Researcher: An aspartate stands out at this site, meeting the binder through hydrogen bonds, packing and a salt bridge. It belongs to our target, an NlpE N-terminal domain-containing protein from Marivirga.

The target sequence is: MKNLFLIFCFFSLAATCQDQNSTSVDSKENPCPPDVICTMEFRVLKLQIVDQSGSPVQLDSYYTEFSDFNVTIDEELTQLEEGNYPVATDGEMDSVDFEGKVVTFIGIKNGSKIVEHKMVIGKDCCHIILVEGEQKITI

The starting minibinder, 67 residues long, is: QPKYHIVLETEVEYEGNRYLAKLYQRIDKKKEKYGLIFEKLSGKEVDQKEVFKKIKEMLIEIIKKLN

In silico complex, binder last:
Amino acid sequence: MKNLFLIFCFFSLAATCQDQNSTSVDSKENPCPPDVICTMEFRVLKLQIVDQSGSPVQLDSYYTEFSDFNVTIDEELTQLEEGNYPVATDGEMDSVDFEGKVVTFIGIKNGSKIVEHKMVIGKDCCHIILVEGEQKITI
Amino acid sequence: QPKYHIVLETEVEYEGNRYLAKLYQRIDKKKEKYGLIFEKLSGKEVDQKEVFKKIKEMLIEIIKKLN
């Protein structure tokens, strides 16, 4: 078993407010006041998927495609009701623009992509936001 | 909505692919819970479910050993 596992163990400081931990490297086009106060919400943008009878759809796996990478979000972080899936969370704030980026939610069942759903995800100074796209679909 | 804070963020290379792993811990203290956000940065397409599970377990072990 090859364990070529490079871990850069950076101890992240406990963040009580994500804005205070924003890097100054992003200051070029940061419209946010440095004194903005944010809730400690960990926002989750979700997608509800039902079948033609209104029953929740079970997926074997899922992920969200951004332009440069794919994100898989642990269900333990979100604890969504059956048939609901996380598309993005505040963990992706550094990966989206204030104007929004198109992402594609991919849902897989029995080896097939049965869901390919586009949404536009952006942010305000504190949290990710849904700019465009349906949060409930029927398949 | 539950509240979480990041306890570890690291790049991981696993079987030739690069990932960014962000491990969160629940702050309400009802139960010790961890959650992983896992970004595939480059490499071949893989069954990410198995990679996700393995990396999550390894990172949680690391955090527990530092305590």
């Amino acid at each position: 078993m090859k364990n070529l596992f490079l871990i850069f163990c950076f101890f992240s400081l406990a963040a009580t407010c994500q804005d205070q931990n924003s890097t100054s490297v992003d200051s070029k086009e940061n419209p946010c006041p440095p004194d903005v106060i944010c809730t400690m919400e960990f926002r989750v943008l979700k997608l509800q998927i039902v079948d033609q009878s209104g029953s929740p759809v079970q997926l074997d796996s899922y992920y969200t495609e951004f332009s440069d990478f794919n994100v898989t979000i642990d269900e333990e972080l979100t604890q969504l009701e059956e048939g609901n899936y996380p598309v993005a969370t505040d963990g992706e704030m550094d990966s989206v623009d204030f104007e929004g980026k198109v992402v594609t939610f991919i849902g897989i069942k029995n080896g097939s992509k049965i869901v390919e759903h586009k949404m536009v995800i952006g942010k305000d100074c504190c949290h990710i936001i849904l700019v465009e796209g349906e949060q409930k679909i029927t398949i | 909505q539950p509240k979480y804070h990041i306890v570890l963020e690291t790049e991981v290379e696993y079987e030739g692919n690069r990932y960014l792993a962000k491990l969160y811990q629940r702050i309400d203290k009802k139960k010790e819970k961890y959650g992983l956000i896992f970004e595939k940065l480059s490499g071949k397409e893989v069954d990410q479910k198995e990679v996700f599970k393995k990396i999550k377990e390894m990172l949680i072990e690391i955090i527990k050993k530092l305590n």

How do they fit together?

Modeller: Every structure and binding outcome here is computed, and none is measured. That aspartate is target D74. The binder's third strand pairs, backbone to backbone, with target N70, T72 and D74. Its helix rests against the same stretch, while its first two strands reach target F42 and L77.

Researcher: What do G35→R and F52→N together do to binding?

Modeller: Decline, and the predicted drop is large. In the parent, our best design so far, G35 on strand 3 grazes target D74, E76 and L77, and F52 on the helix rests against target T72 and D74. The mutant has no reliable pose. Arginine may be too bulky for the glycine's space, but the two swaps cannot be separated here.

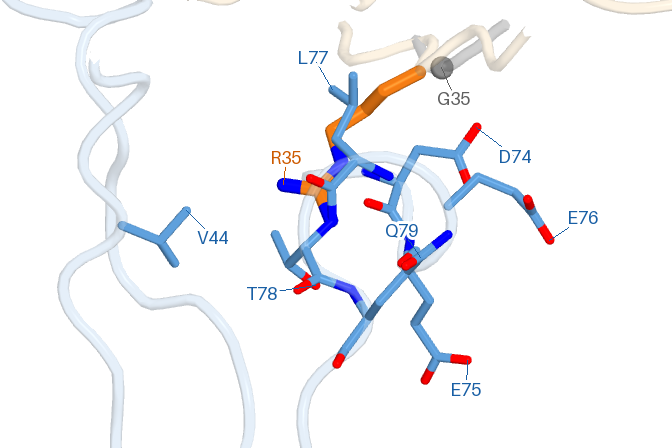
G35→R overlaid on the parent's pose, with the old residue gray, the new one orange and target residues, including D74, E76 and L77, blue. These views use one predicted model apiece and draw its polar contacts as dashes; the text counts only contacts that most of the models share.

Researcher: What does L41→N do to complex formation?

Modeller: It is predicted to leave it about the same. Either side chain at this strand 3 position only brushes target D68 and F69, so there is probably little hydrophobic contact to lose. Binder E39 also loses touch with target V71, at no apparent cost. The parent stays.

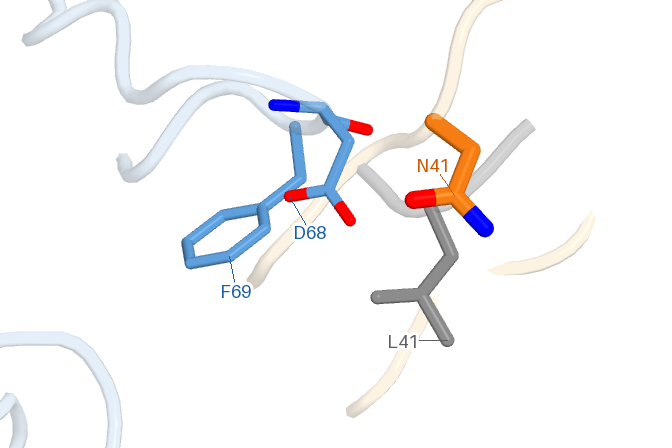
L41→N beside target D68 and F69.

Researcher: Can I order Q1→N with T10→V without losing binding?

Modeller: Yes, predicted binding holds steady, though neither swap is kept. At the binder's tip, Q1 skims target E41, whereas N1 hydrogen-bonds to the backbone of target F42. On strand 1, valine lacks threonine's hydroxyl and loses the bond to the backbone of target F8. These changes may cancel, or both may matter little.

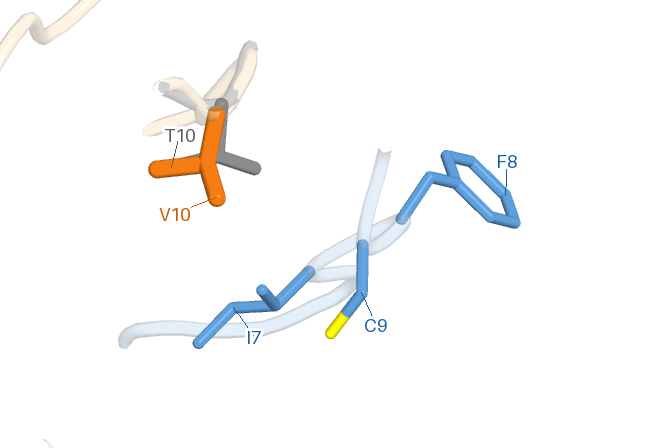
T10→V with target I7, F8 and C9.

Researcher: Give me a verdict on the effect of E9→L with F52→A.

Modeller: None, or nearly none, is predicted, so the parent remains. Binder position 9, on strand 1, makes no stable target contact either way. Alanine gives up the ring's packing against target T72 and D74, which therefore seems dispensable. That casts suspicion on G35→R in the earlier pair, although asparagine at 52 could do harm that alanine does not.

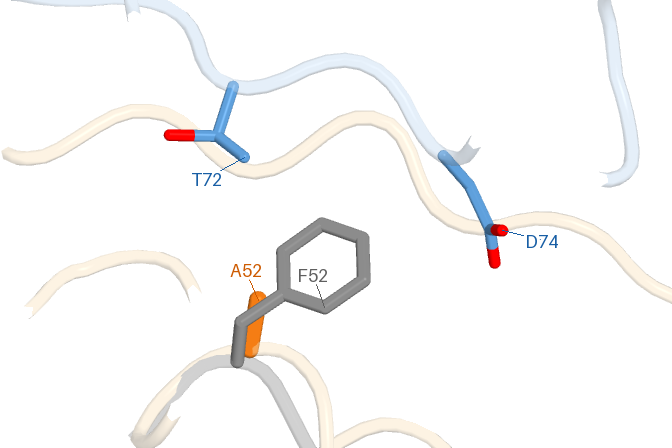
F52→A with target T72 and D74.

Researcher: Predict the outcome of L36→K for the complex.

Modeller: Its formation is predicted to be strongly disfavoured. Binder L36, on strand 3, hydrogen-bonds through its backbone to target D74, and the mutant cannot be placed with confidence. Lysine has the same backbone, so those bonds alone do not explain the drop. Replacing the leucine side chain may unsettle the strand that presents them.

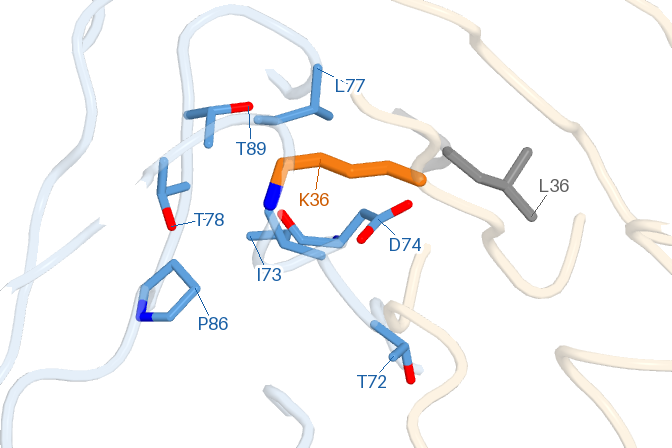
L36→K overlaid on the parent's pose, near target T72, I73, D74 and L77.

Researcher: Would binding survive if I ordered V7→N with K22→I?

Modeller: No, it is expected to fall sharply. In the parent, V7 on strand 1 lightly contacts target F10, and K22 on strand 2 hydrogen-bonds to the backbone of target G91. No dependable pose emerges for the mutant. Isoleucine cannot supply that bond, and asparagine suits a strand less well than valine, so either swap could be responsible.

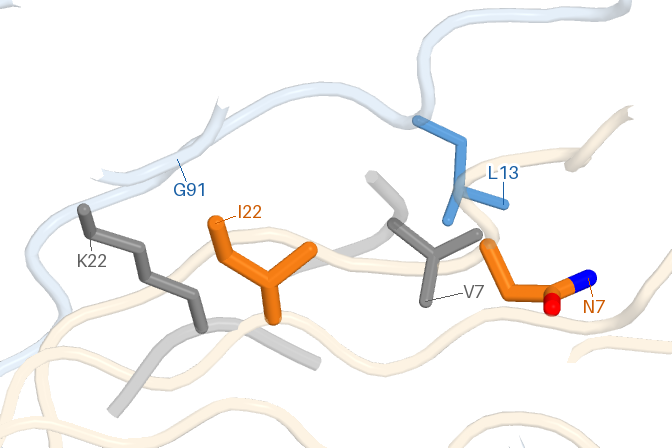
K22→I and V7→N with target L13 and G91.

Researcher: Briefly, what is the consequence of K33→H with L66→I?

Modeller: Essentially none in the prediction, and neither is carried forward. Histidine on strand 3 loses the lysine's salt bridge to target E76, while binder I37 picks up contact with target T89. Helix position 66 has no lasting target contact before or after. The bridge appears to be optional.

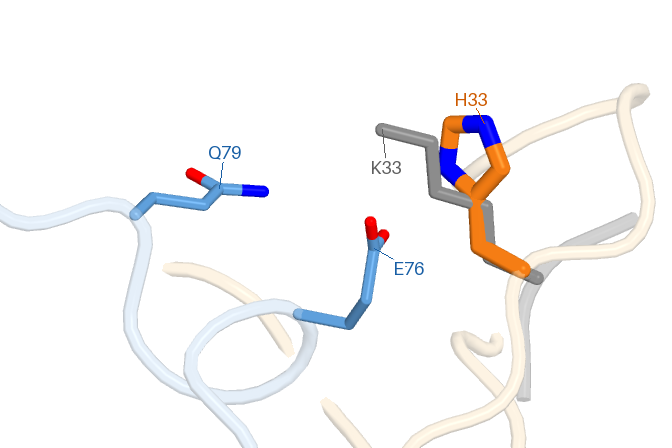
K33→H with target E76 and Q79.

Researcher: How does complex formation respond to Y24→T?

Modeller: It is predicted to be heavily disfavoured. Binder Y24, on strand 2, lies against target F42 and L77, and with threonine the binder's placement becomes uncertain. A short, branched side chain probably cannot cover this hydrophobic patch as the aromatic ring does.

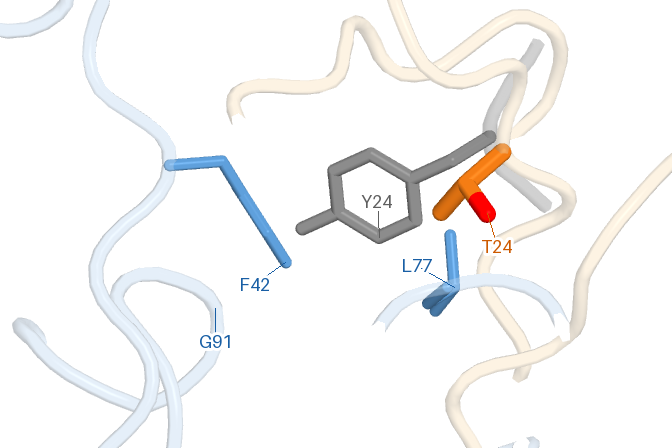
Y24→T overlaid on the parent's pose, with target F42, L77 and G91.

Researcher: Can I order Q48→L with K56→Y and expect to keep binding?

Modeller: No, predicted binding drops steeply. Both sit on the binder's helix, where Q48 just reaches target N70 and T72, and K56 lies against target D74 and forms a salt bridge with it. The mutant lacks a trustworthy pose. Tyrosine cannot replace the positive charge, which is a plausible cause, but the swap at 48 may contribute.

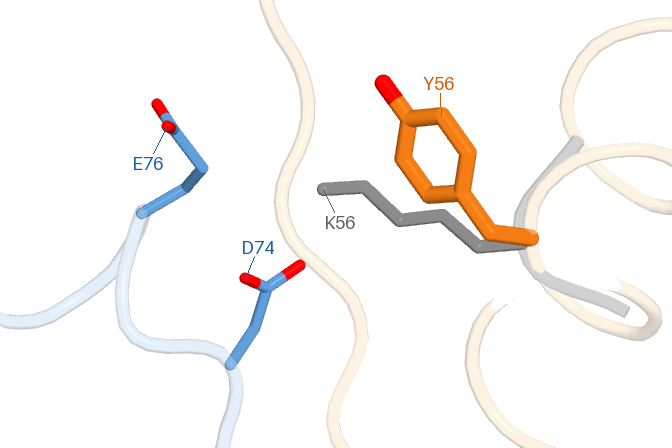
K56→Y overlaid on the parent's pose, with target D74 and E76.

Researcher: What is your verdict on Q1→K with V7→H?

Modeller: Decline, as modelled. Binder Q1 and V7 make only glancing contact with target E41 and F10, respectively, and the mutant's pose is unresolved, so contacts explain little. Both mutants that make V7 more polar fare worse, hinting that valine supports strand 1, but each carries another swap.

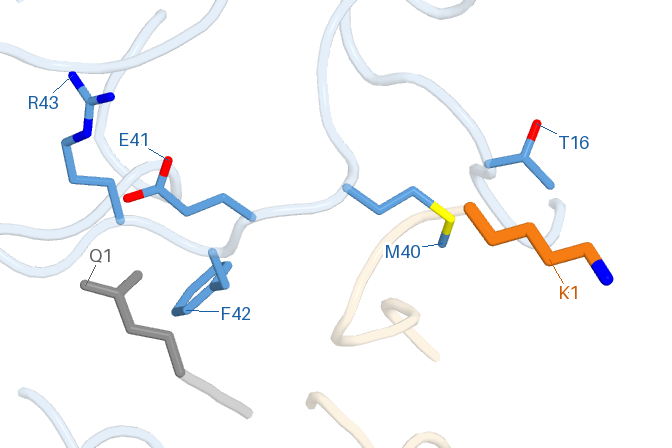
Q1→K overlaid on the parent's pose, near target M40, E41, F42 and R43.

Researcher: What do you predict for the complex with L8→N and Q48→V?

Modeller: Its formation is predicted to be disfavoured. Binder L8, on strand 1, skims target C9 and F10, as binder Q48 does target N70 and T72. The mutant has no convincing placement, and such faint contacts offer no clear cause. The fold may suffer, since asparagine is a poor strand former and valine a poor helix former.

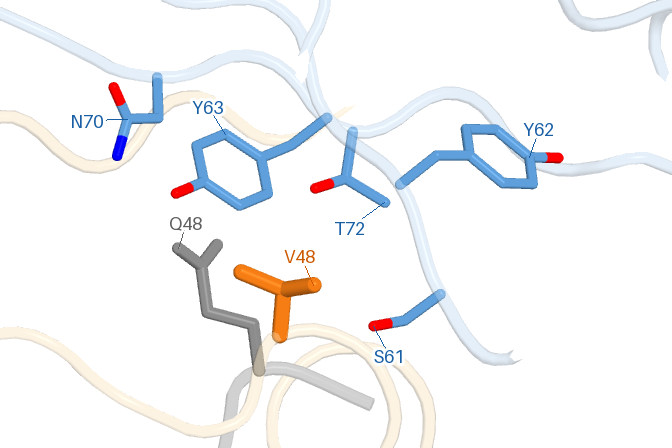
Q48→V near target Y63, N70 and T72.

Researcher: Can I order F38→L without worrying about binding?

Modeller: Yes, predicted binding improves greatly, and this mutant becomes the parent. On strand 3, leucine keeps the backbone hydrogen bond to target T72 but sheds the ring's packing against it. Meanwhile, binder Q48 gains contact with target Y63. The smaller side chain may let the helix settle more comfortably against the target.

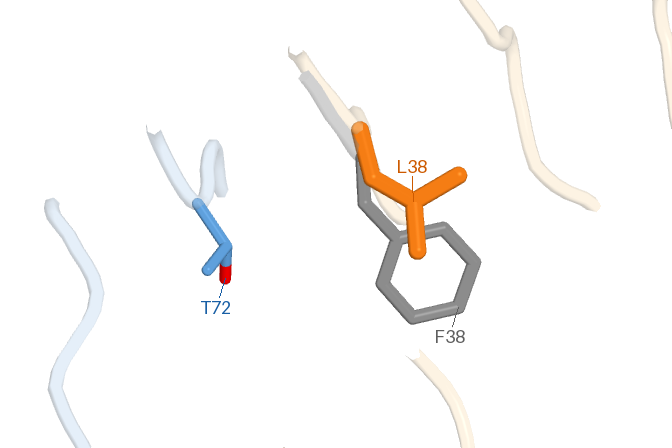
F38→L beside target T72.

Researcher: Sum up R26→I with I63→V.

Modeller: Improvement, by prediction, and both join the parent. On strand 2, R26 only grazes target E76 and Q79 in the preceding design, whereas I26 nestles against target E76 and L77. Helix position 63 has no steady target contact either way. Binder K56 gains packing on target D74, while binder K3 leaves target M40 and binder Y4 loses its bond to the backbone of target E76. Extra hydrophobic cover for target L77 is a likely benefit, though neither swap is tested alone.

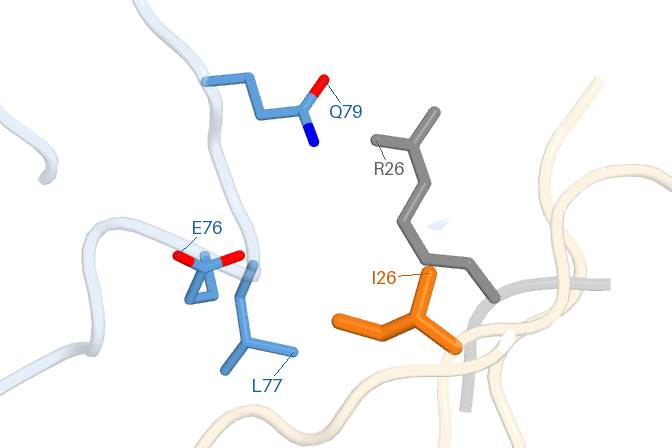
R26→I with target E76, L77 and Q79.

Researcher: How does Y4→D affect complex formation?

Modeller: It is predicted to be disfavoured, so tyrosine stays. Binder Y4, on strand 1, covers target F42 and L77 and hydrogen-bonds to the latter's backbone. Aspartate holds no target contact, probably being too short and too polar for this patch. Binder K33 also loses its bridge to target E76, and binder I37 its contact with target L77. New contacts from binder Q1, P2 and H5 to target C38, D90 and M40, respectively, do not compensate.

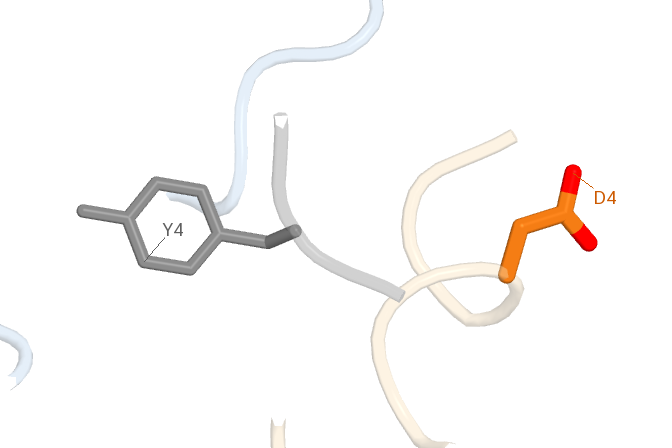
Y4→D, with the parent laid onto the mutant's pose.

Researcher: Is L36→I with K49→H safe to order, as far as binding goes?

Modeller: No, a large drop is predicted, and the parent stands. On strand 3, isoleucine retains the hydrogen bonds to target D74 and adds packing there. On the helix, K49 only brushes target D60, while H49 leans on target S61. These contacts do not explain the loss. Isoleucine's branching next to the backbone or the loss of lysine's charge could be involved.

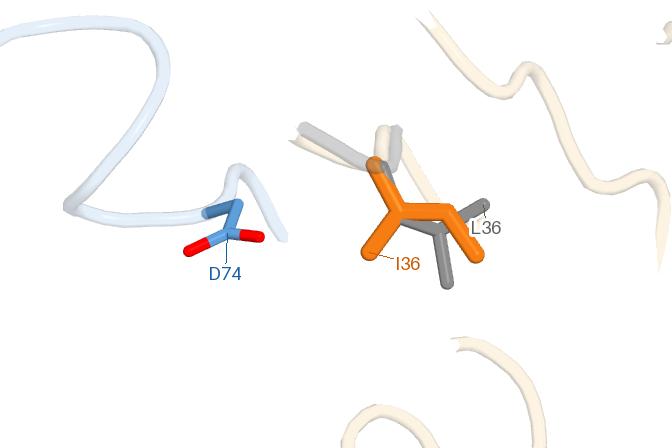
L36→I beside target D74.

Researcher: What follows from E9→K with E39→D?

Modeller: Improvement is predicted, and both swaps are kept. On strand 1, E9 has no stable partner, but K9 forms a salt bridge with target D94. On strand 3, the shorter D39 keeps contact with target F69, loses target V71 and still sits near the like charge of target E92. Binder K22 gains a bridge to that glutamate, and binder L41 now rests on target F69. Better charge matching with this acidic surface may be the reason, though neither swap can take sole credit.

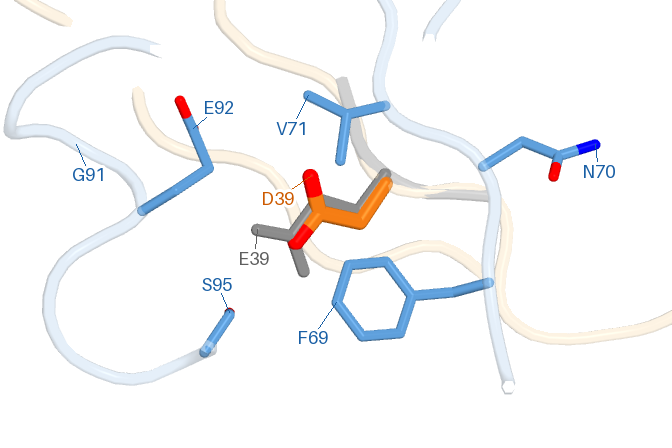
E39→D near target F69, V71 and E92.

Researcher: Which design comes out best overall?

Modeller: The one carrying E9→K, R26→I, F38→L, E39→D and I63→V. It is predicted to bind far better than the start, with a confidently modelled interface.

Its sequence is: QPKYHIVLKTEVEYEGNRYLAKLYQIIDKKKEKYGLILDKLSGKEVDQKEVFKKIKEMLIEIVKKLN

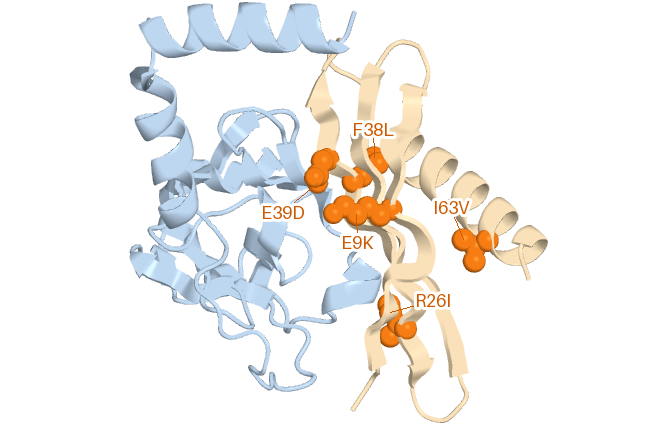
The final complex, with the target pale blue, the binder pale orange and side chains that differ from the start as orange spheres.

Researcher: What does this target want from a binder?

Modeller: The predictions favour a strand whose backbone, at binder positions 36, 38 and 40, pairs with target D74, T72 and N70. Leucine suits 36 and does much better than phenylalanine at 38. They also favour aromatic binder residues Y4 and Y24 over target F42 and L77, with hydrophobic I26 and I37 alongside. In the best model, binder K9, K22 and K56 meet the target's acidic D94, E92 and D74, though their separate contributions are uncertain. Binder K33, L41 and F52 look more tolerant of change.

The predictions argue against small polar replacements for those two tyrosines and against lysine at binder position 36. Less firmly, because the evidence comes from paired swaps, they discourage bulk at 35, polar residues at 7 and 8, and removing the lysines at 22 and 56. The pairing of L36→I with K49→H is also best avoided, as it adds contacts yet sharply lowers predicted binding.